Client: How does this minibinder sit on its target, ribosomal RNA small subunit methyltransferase A from Pseudomonadota?

Starting design: GDDDEDDDRYDELREQFLEVGLRIVANIDDDRERRRIRRVLEVMAEFDLPENEDPLEVLEASFEEYAGEASRDAIRRFVELARQMQEIARR

Target: MSIDGLPPLREVIERHDLMPKKSLGQNFLFDLNLTSKIARQAGNLQDQPVIEVGPGPGGLTRALLAQGAYVTAIERDERCLDALAEIEAHYPGRLRIISGDALEQDFSALFPDGPKPRIVANLPYNVGTQLLLNWLLVEPWPPFYSSMTLMFQREVAERIVATPDSDHYGRLGVLAGWRTVSKISFDVPPQAFTPPPKVMSSVVHIIPRENPLPCNANALGQITQAAFGQRRKMLRQSLKPVGGAELLEKTGIDGTRRAETLSVEEFVALANAYRPIK

Modelled complex:
Amino acid sequence: MSIDGLPPLREVIERHDLMPKKSLGQNFLFDLNLTSKIARQAGNLQDQPVIEVGPGPGGLTRALLAQGAYVTAIERDERCLDALAEIEAHYPGRLRIISGDALEQDFSALFPDGPKPRIVANLPYNVGTQLLLNWLLVEPWPPFYSSMTLMFQREVAERIVATPDSDHYGRLGVLAGWRTVSKISFDVPPQAFTPPPKVMSSVVHIIPRENPLPCNANALGQITQAAFGQRRKMLRQSLKPVGGAELLEKTGIDGTRRAETLSVEEFVALANAYRPIK
Amino acid sequence: GDDDEDDDRYDELREQFLEVGLRIVANIDDDRERRRIRRVLEVMAEFDLPENEDPLEVLEASFEEYAGEASRDAIRRFVELARQMQEIARR
């Protein structure tokens, strides 16, 4: 099915000989109804700036452009560039393609003036998690982006949105909950991808908080790393590398508790006791 | 208890996983790929491994493509460490 008059993605992949590469973690989205649903999750895109990471053959790219976005796409797989150039020609003035590694990209420089971009991505677990961490820990805050709509394996998505009452609550949930509000919008079955991954994926929608609890990001990272690194032990044991009992006394947090029971607010309190903000 | 012993064992495996992984990364000649794969490895070591094998298979394929045949034994050790960590995490 076509949403814009360009060829179906299967034809594009065949014409350009775009076999997914396992070393790049490529799972291409062929279903244009699904890519349109993902694009709609990012909100009203008419004349809005969007950063897309890892477009591959451009299925999600076309959905974003069909909804009127100005898209800057970062793609490291040079085999995809000719297919993306065909899309660019179909949407003159609406697509900018950067050939490069998203992990090395200065995202804040991509739209320095005007409205903040929305980030939309279908990335493999390995790269996607690191990019998310980079975007959650960016300075200054509020960040350069207005929202993120990201596809992850369901397990990772559950970690991002988790709260203390969840089995998936951990360091990622604390970091995301500190600076953002996030939710799983919907699940995506393996059959929507080529090749299909072994597990369900989820689309996560993430909005930065205007005024997150004040906290040094590196300190929060150190506190959560210590606490969740020994998550089955009491905090007075797990926090020894970062101050231990003294830190718990300063904050009034019961050291017999485990990391999984602490709220984001309690972790921020530990981080601020560890490294006071100015 | 058994949970305390599992956490200690997991931490030991995680340190070996990171150590072996970094040794493999050191054999990657392409500077951009070495930096990218190192960051992926560090995130995997720092945040609990996923329950499924897809992310490990991606990282293994990256090692095989970029680190060369001399790293083959280290890659086998790396994968075995990851699987032992995953087994503890499922308990």
């Amino acid at each position: 099915m076509s949403i814009d008059g360009l060829p179906p993605l299967r034809e594009v992949i065949e014409r350009h000989d775009l076999m997914p590469k396992k070393s790049l973690g490529q799972n291409f989205l062929f279903d244009l109804n699904l890519t349109s649903k993902i694009a709609r999750q990012a909100g009203n895109l008419q004349d809005q700036p969007v950063i897309e990471v890892g477009p591959g053959p451009g299925g999600l790219t076309r959905a974003l452009l069909a909804q009127g976005a100005y898209v800057t796409a970062i793609e490291r797989d040079e085999r995809c560039l000719d297919a993306l150039a065909e899309i660019e020609a179909h949407y003159p003035g609406r697509l900018r393609i950067i050939s490069g590694d998203a992990l090395e990209q200065d995202f804040s420089a991509l739209f320095p003036d005007g409205p903040k971009p929305r980030i939309v991505a279908n990335l493999p677990y390995n790269v996607g998690t690191q990019l998310l961490l980079n975007w959650l820990l960016v300075e200054p805050w509020p960040p350069f982006y207005s929202s993120m709509t990201l596809m992850f394996q369901r397990e990772v998505a559950e970690r991002i949105v988790a709260t203390p009452d969840s089995d998936h609550y951990g360091r990622l949930g604390v970091l995301a909950g500190w600076r953002t509000v996030s939710k799983i919008s919907f699940d995506v079955p393996p059959q929507a991808f080529t090749p299909p991954p072994k597990v369900m994926s989820s689309v996560v929608h993430i909005i930065p908080r205007e005024n997150p609890l004040p906290c040094n990001a590196n300190a929060l990272g150190q506190i959560t790393q210590a606490a969740f690194g020994q998550r089955r032990k009491m905090l007075r044991q797990s926090l020894k590398p970062v101050g231990g009992a003294e830190l718990l006394e300063k904050t009034g947090i019961d050291g017999t508790r485990r990391a999984e029971t602490l709220s984001v607010e309690e972790f921020v309190a530990l981080a601020n006791a560890y490294r006071p903000i100015k | 208890g058994d949970d305390d012993e599992d956490d200690d064992r997991y931490d030991e495996l995680r340190e070996q996983f990171l150590e072996v992984g970094l040794r493999i990364v050191a054999n990657i000649d392409d500077d951009r790929e070495r930096r990218r794969i190192r960051r992926v490895l560090e995130v995997m070591a720092e945040f609990d491994l996923p329950e499924n094998e897809d992310p490990l298979e991606v990282l293994e394929a990256s090692f095989e493509e970029y680190a060369g045949e001399a790293s083959r034994d280290a890659i086998r050790r790396f994968v075995e460490l990851a699987r032992q960590m995953q087994e503890i995490a499922r308990r």

Consultant: Acidic residues on its first helix meet target R232 and K233. The second helix lays V43 and F47 against a patch around target L133, the following loop passes target E155 and R159, and the third helix reaches target K198 and the stretch from K21 to G25. All the structures and binding effects here come from computational prediction, not laboratory measurement. Each mutant is compared with the baseline, the best design so far.

Client: What happens with the binder substitutions D8L, M44F and A61F together?

Consultant: D8 forms a salt bridge with target K233, M44 rests on target Y125, and A61 on target K22 and S23. The mutant is predicted to bind far more weakly. It has no reliable placement, so contacts cannot explain the loss or single out a substitution.

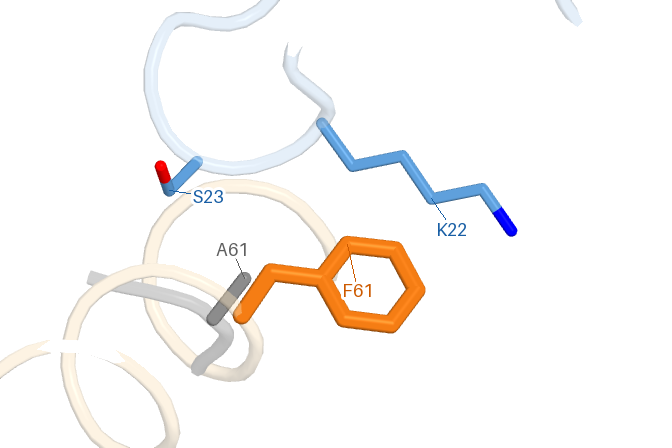
Binder A61F beside target K22 and S23, with the old side chain gray, the new one orange and target residues blue. Throughout, dashed lines are the polar contacts of just the one model drawn; some don't hold up in repeat predictions, and the text doesn't count them.

Client: And V43A?

Consultant: V43 nestles against target T129, Q130 and L133. This mutant underperforms in silico. Alanine reaches only Q130, probably leaving the patch underfilled.

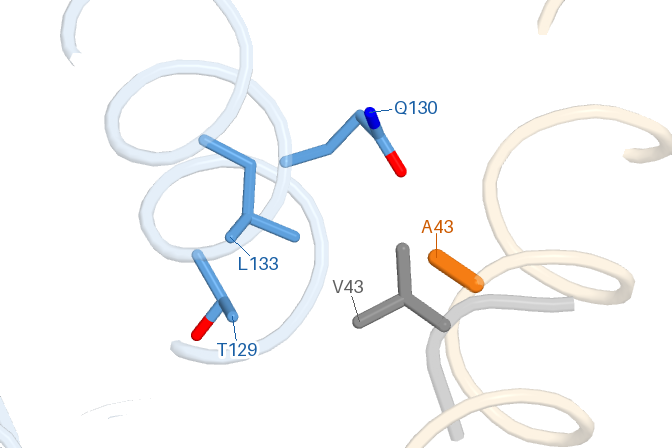
Binder V43A with target T129, Q130 and L133.

Client: What about P55V?

Consultant: P55, early in the third helix, touches target Y125 and Q153. Predicted binding is about the same, so the baseline stays. Valine keeps Y125 while the neighboring loop trades some contacts for others, suggesting proline is not essential.

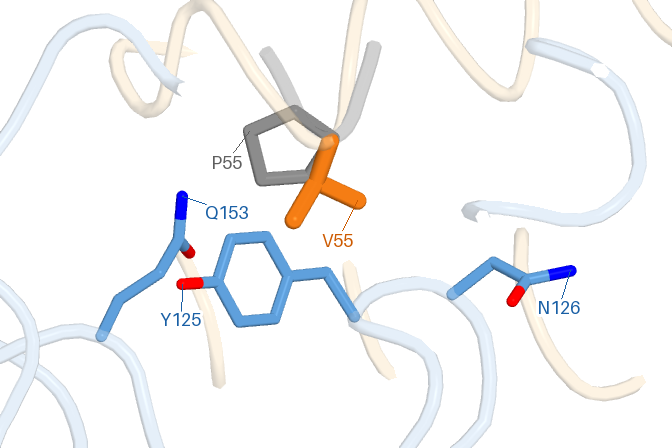
Binder P55V with target Y125, N126 and Q153.

Client: How does E65Y fare?

Consultant: E65 pairs with target K21 and hydrogen-bonds to target S23. The mutant is predicted to bind more weakly. Tyrosine still leans on S23 but makes neither polar interaction, and its ring apparently cannot compensate.

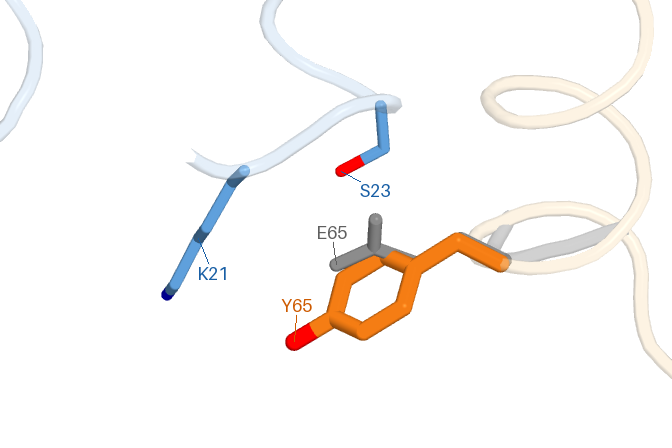
Binder E65Y with target K21 and S23.

Client: Suppose R32L, R35T and V58G come together?

Consultant: On the second helix, R32 grazes target E104 and R35 forms a salt bridge with it; on the third, V58 covers target G25. The combination underperforms in silico. L32 has no stable contact, T35 and G58 only brush the target, and binder E65 loses its bridge to target K21. Glycine may cost both packing and helix stability, but its effect is not isolated.

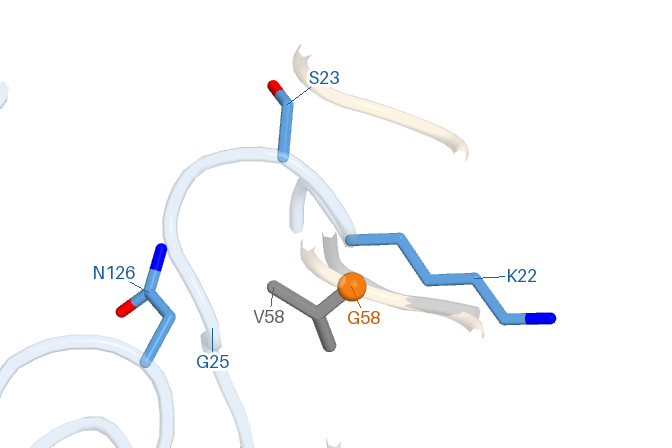
Binder V58G with target K22, S23, G25 and N126.

Client: And R35Q alone?

Consultant: That replaces the arginine paired with target E104. Predicted binding is essentially unchanged, and the substitution is not kept. Glutamine finds no lasting partner, so this bridge seems dispensable in the starting design.

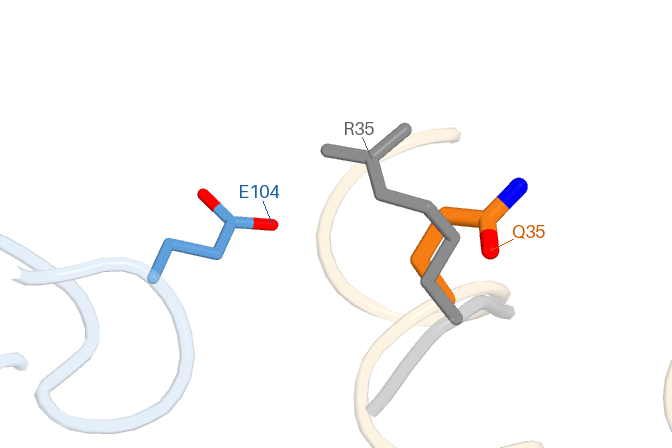
Binder R35Q with target E104.

Client: What does L59P do?

Consultant: L59 lies within the third helix, without a consistent target contact. The mutant is predicted to bind more weakly. Proline skims target N126, nearby contacts rearrange, and binder D54 lets go of target K198. Lacking a backbone amide hydrogen, proline probably distorts the helix here.

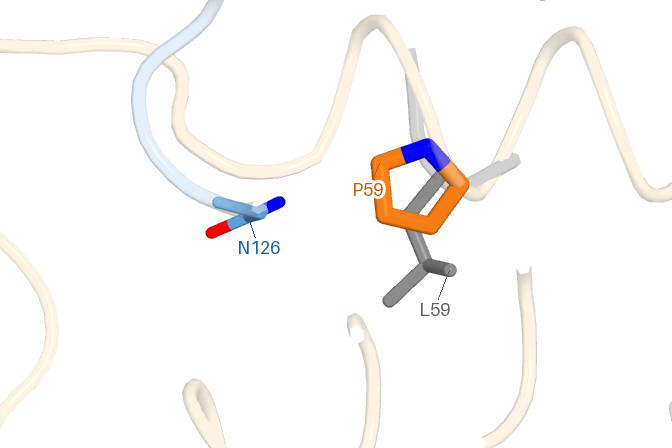
Binder L59P with target N126.

Client: What about Y66F?

Consultant: Y66 also has no regular partner on the target. The mutant performs about level in silico and is not adopted. Phenylalanine brushes target S23, and binder E65 loses its bridge to target K21. That suggests the bridge alone does not explain the E65Y result.

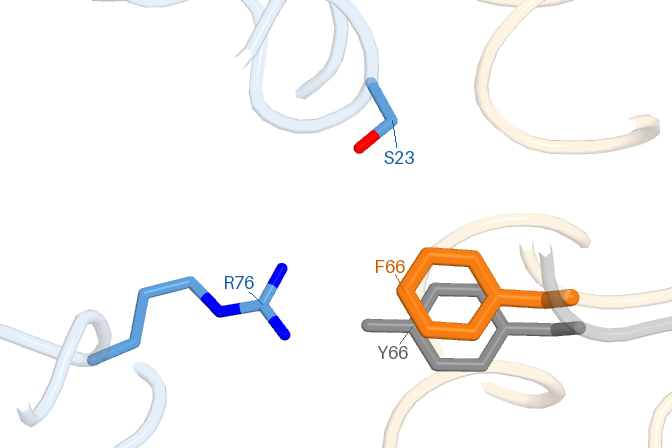
Binder Y66F with target S23 and R76.

Client: And E46L?

Consultant: E46, late in the second helix, lies against target R171 and pairs with its charge. This mutant underperforms in silico. Leucine makes only glancing contact with target R171 and Q225, so losing packing and charge pairing together is the likely cost.

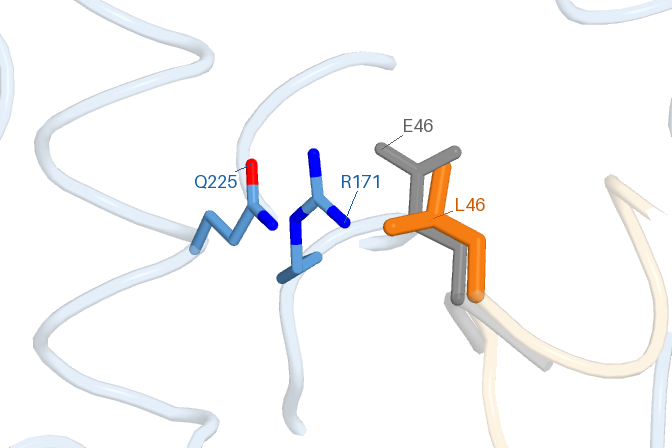
Binder E46L with target R171 and Q225.

Client: How about E51L?

Consultant: In the loop, E51 touches target E155 and makes a backbone hydrogen bond to it, bringing negative charges together. The mutant is predicted to bind more tightly and becomes the baseline. Leucine itself holds no stable contact, but binder F47 gains a backbone hydrogen bond to target R159, while binder L49 and P50 settle on target T129 and E155, respectively. Relieving repulsion plausibly lets the loop reseat, even though binder E46 loses its bridge to target R171.

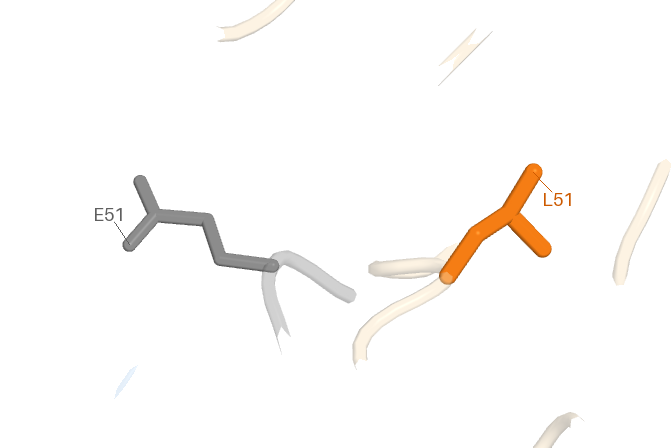
Binder E51L, with the old binder laid onto the new pose and no target residue close enough to draw.

Client: What do D11N, V40S and P55Y do together?

Consultant: In this baseline, D11 hydrogen-bonds to the backbone of target R231, V40 touches target N126, and P55 meets target Q153. The mutant outperforms in silico, and all three substitutions carry forward. N11 keeps the bond and adds contact with target Q230, S40 hydrogen-bonds to the backbone of N126, and Y55 lies against target Y125. Binder E46 regains its bridge, and binder D54 bonds to the backbone of target V199. Better polar matching and aromatic packing may both help, but the credit cannot be divided.

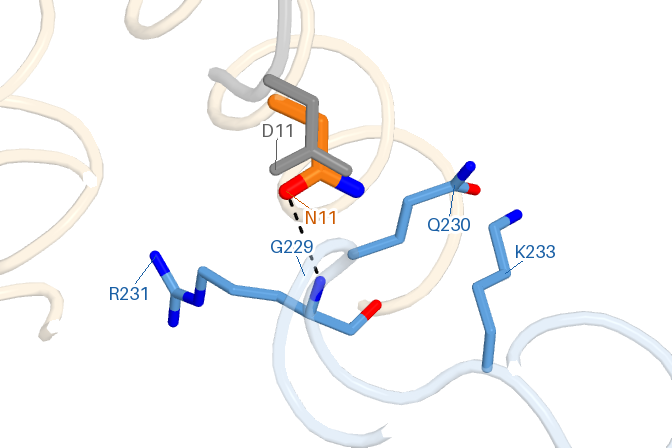
Binder D11N with target G229, Q230, R231 and K233.

Client: And R39V?

Consultant: R39, on the second helix, rests against target Q130. This mutant is predicted to bind more tightly, making it the baseline. Valine retains Q130 and adds target L103, suggesting that a compact nonpolar group suits the spot. Binder R32 and R35 also gain packing against target D101 and E104, although S40 loses its bond to the target backbone.

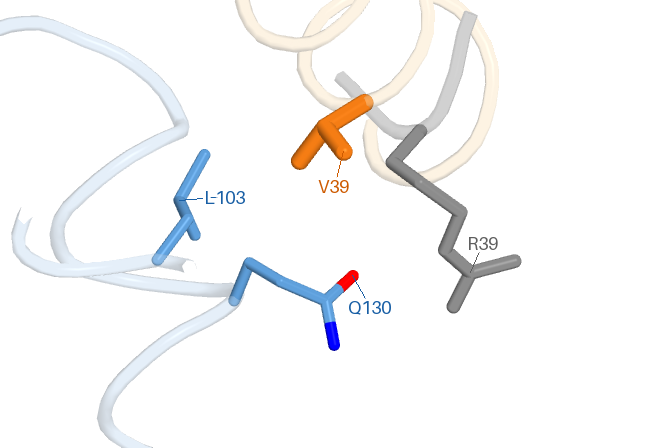
Binder R39V with target L103 and Q130.

Client: What about R35H, Y55K and E57Y?

Consultant: R35 now bridges target D101 and E104, Y55 touches target Y125, and E57 pairs with target K22 and K198. The combination underperforms in silico. H35 only grazes target L103, K55 shifts to target Q153, and Y57 touches and hydrogen-bonds to K22. Lost salt bridges, lost aromatic packing and fewer first-helix contacts could all contribute.

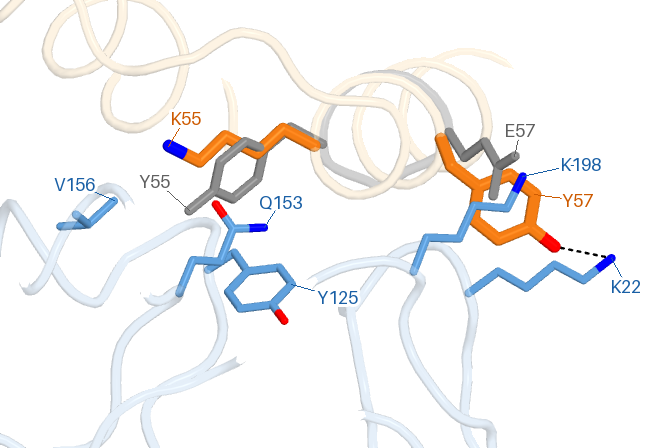
Binder Y55K and E57Y with target K22, Y125, Q153, V156 and K198.

Client: How does A61F do by itself?

Consultant: A61 sits against target K22 and S23. Predicted binding is about unchanged, so the baseline keeps alanine. Phenylalanine touches the same residues, apparently fitting without benefit. This hints that D8L or M44F drives the earlier large loss, though the baseline differs.

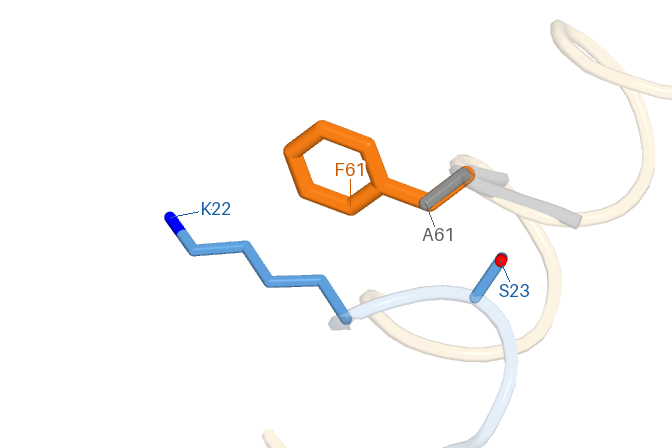
Binder A61F with target K22 and S23.

Client: And D54Y?

Consultant: D54 lies against target P197 and K198 and hydrogen-bonds to the target backbone at K198 and V199. The mutant is predicted to bind more weakly. Tyrosine keeps P197, touches target Y125 and bonds to target N27, but the backbone bonds disappear, as does some first-helix packing. A short carboxylate probably fits that target loop better.

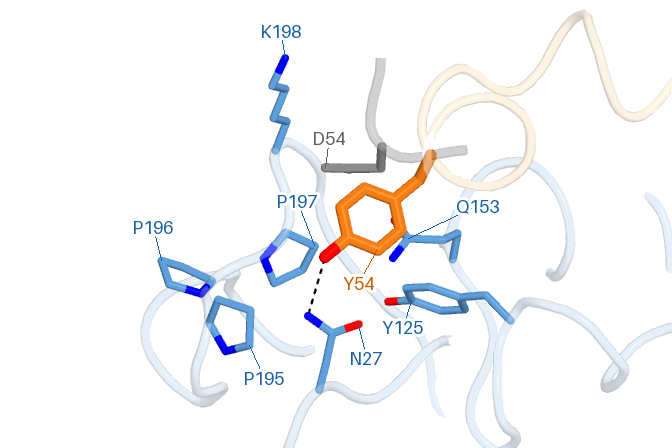
Binder D54Y with target residues including N27, Y125, P197 and K198.

Client: Which design is best overall?

Consultant: The one carrying D11N, R39V, V40S, E51L and P55Y. It is predicted to bind far more tightly than the start, with a confidently modelled interface.

Its sequence: GDDDEDDDRYNELREQFLEVGLRIVANIDDDRERRRIRVSLEVMAEFDLPLNEDYLEVLEASFEEYAGEASRDAIRRFVELARQMQEIARR

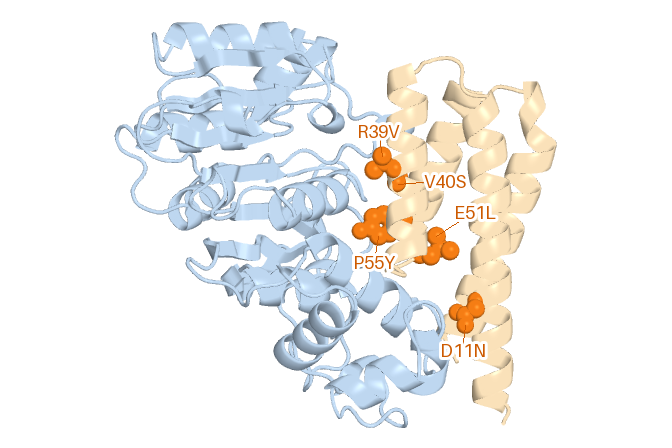
The whole final complex, with the target pale blue, the binder pale orange and side chains that differ from the start as orange spheres.

Client: So what does this target want from a binder?

Consultant: The predictions favor a nonpolar face on the second helix: valine at 39 against target L103, and valine rather than alanine at 43. Binder F47 fills the neighboring patch at target L133 and L172, though no substitution tests it. Around that face they favor acidic side chains, with E46 at target R171, D54 at the backbone of target K198 and V199, and E65 at target K21 and S23. Polar N11 and S40 and aromatic Y55 on the binder are supported only as a group.

They argue against an acid at binder position 51 beside target E155, proline at 59 within the third helix, and trading the acids at 46, 54 or 65 for bulky uncharged side chains. Extra bulk at 61 brings no predicted gain.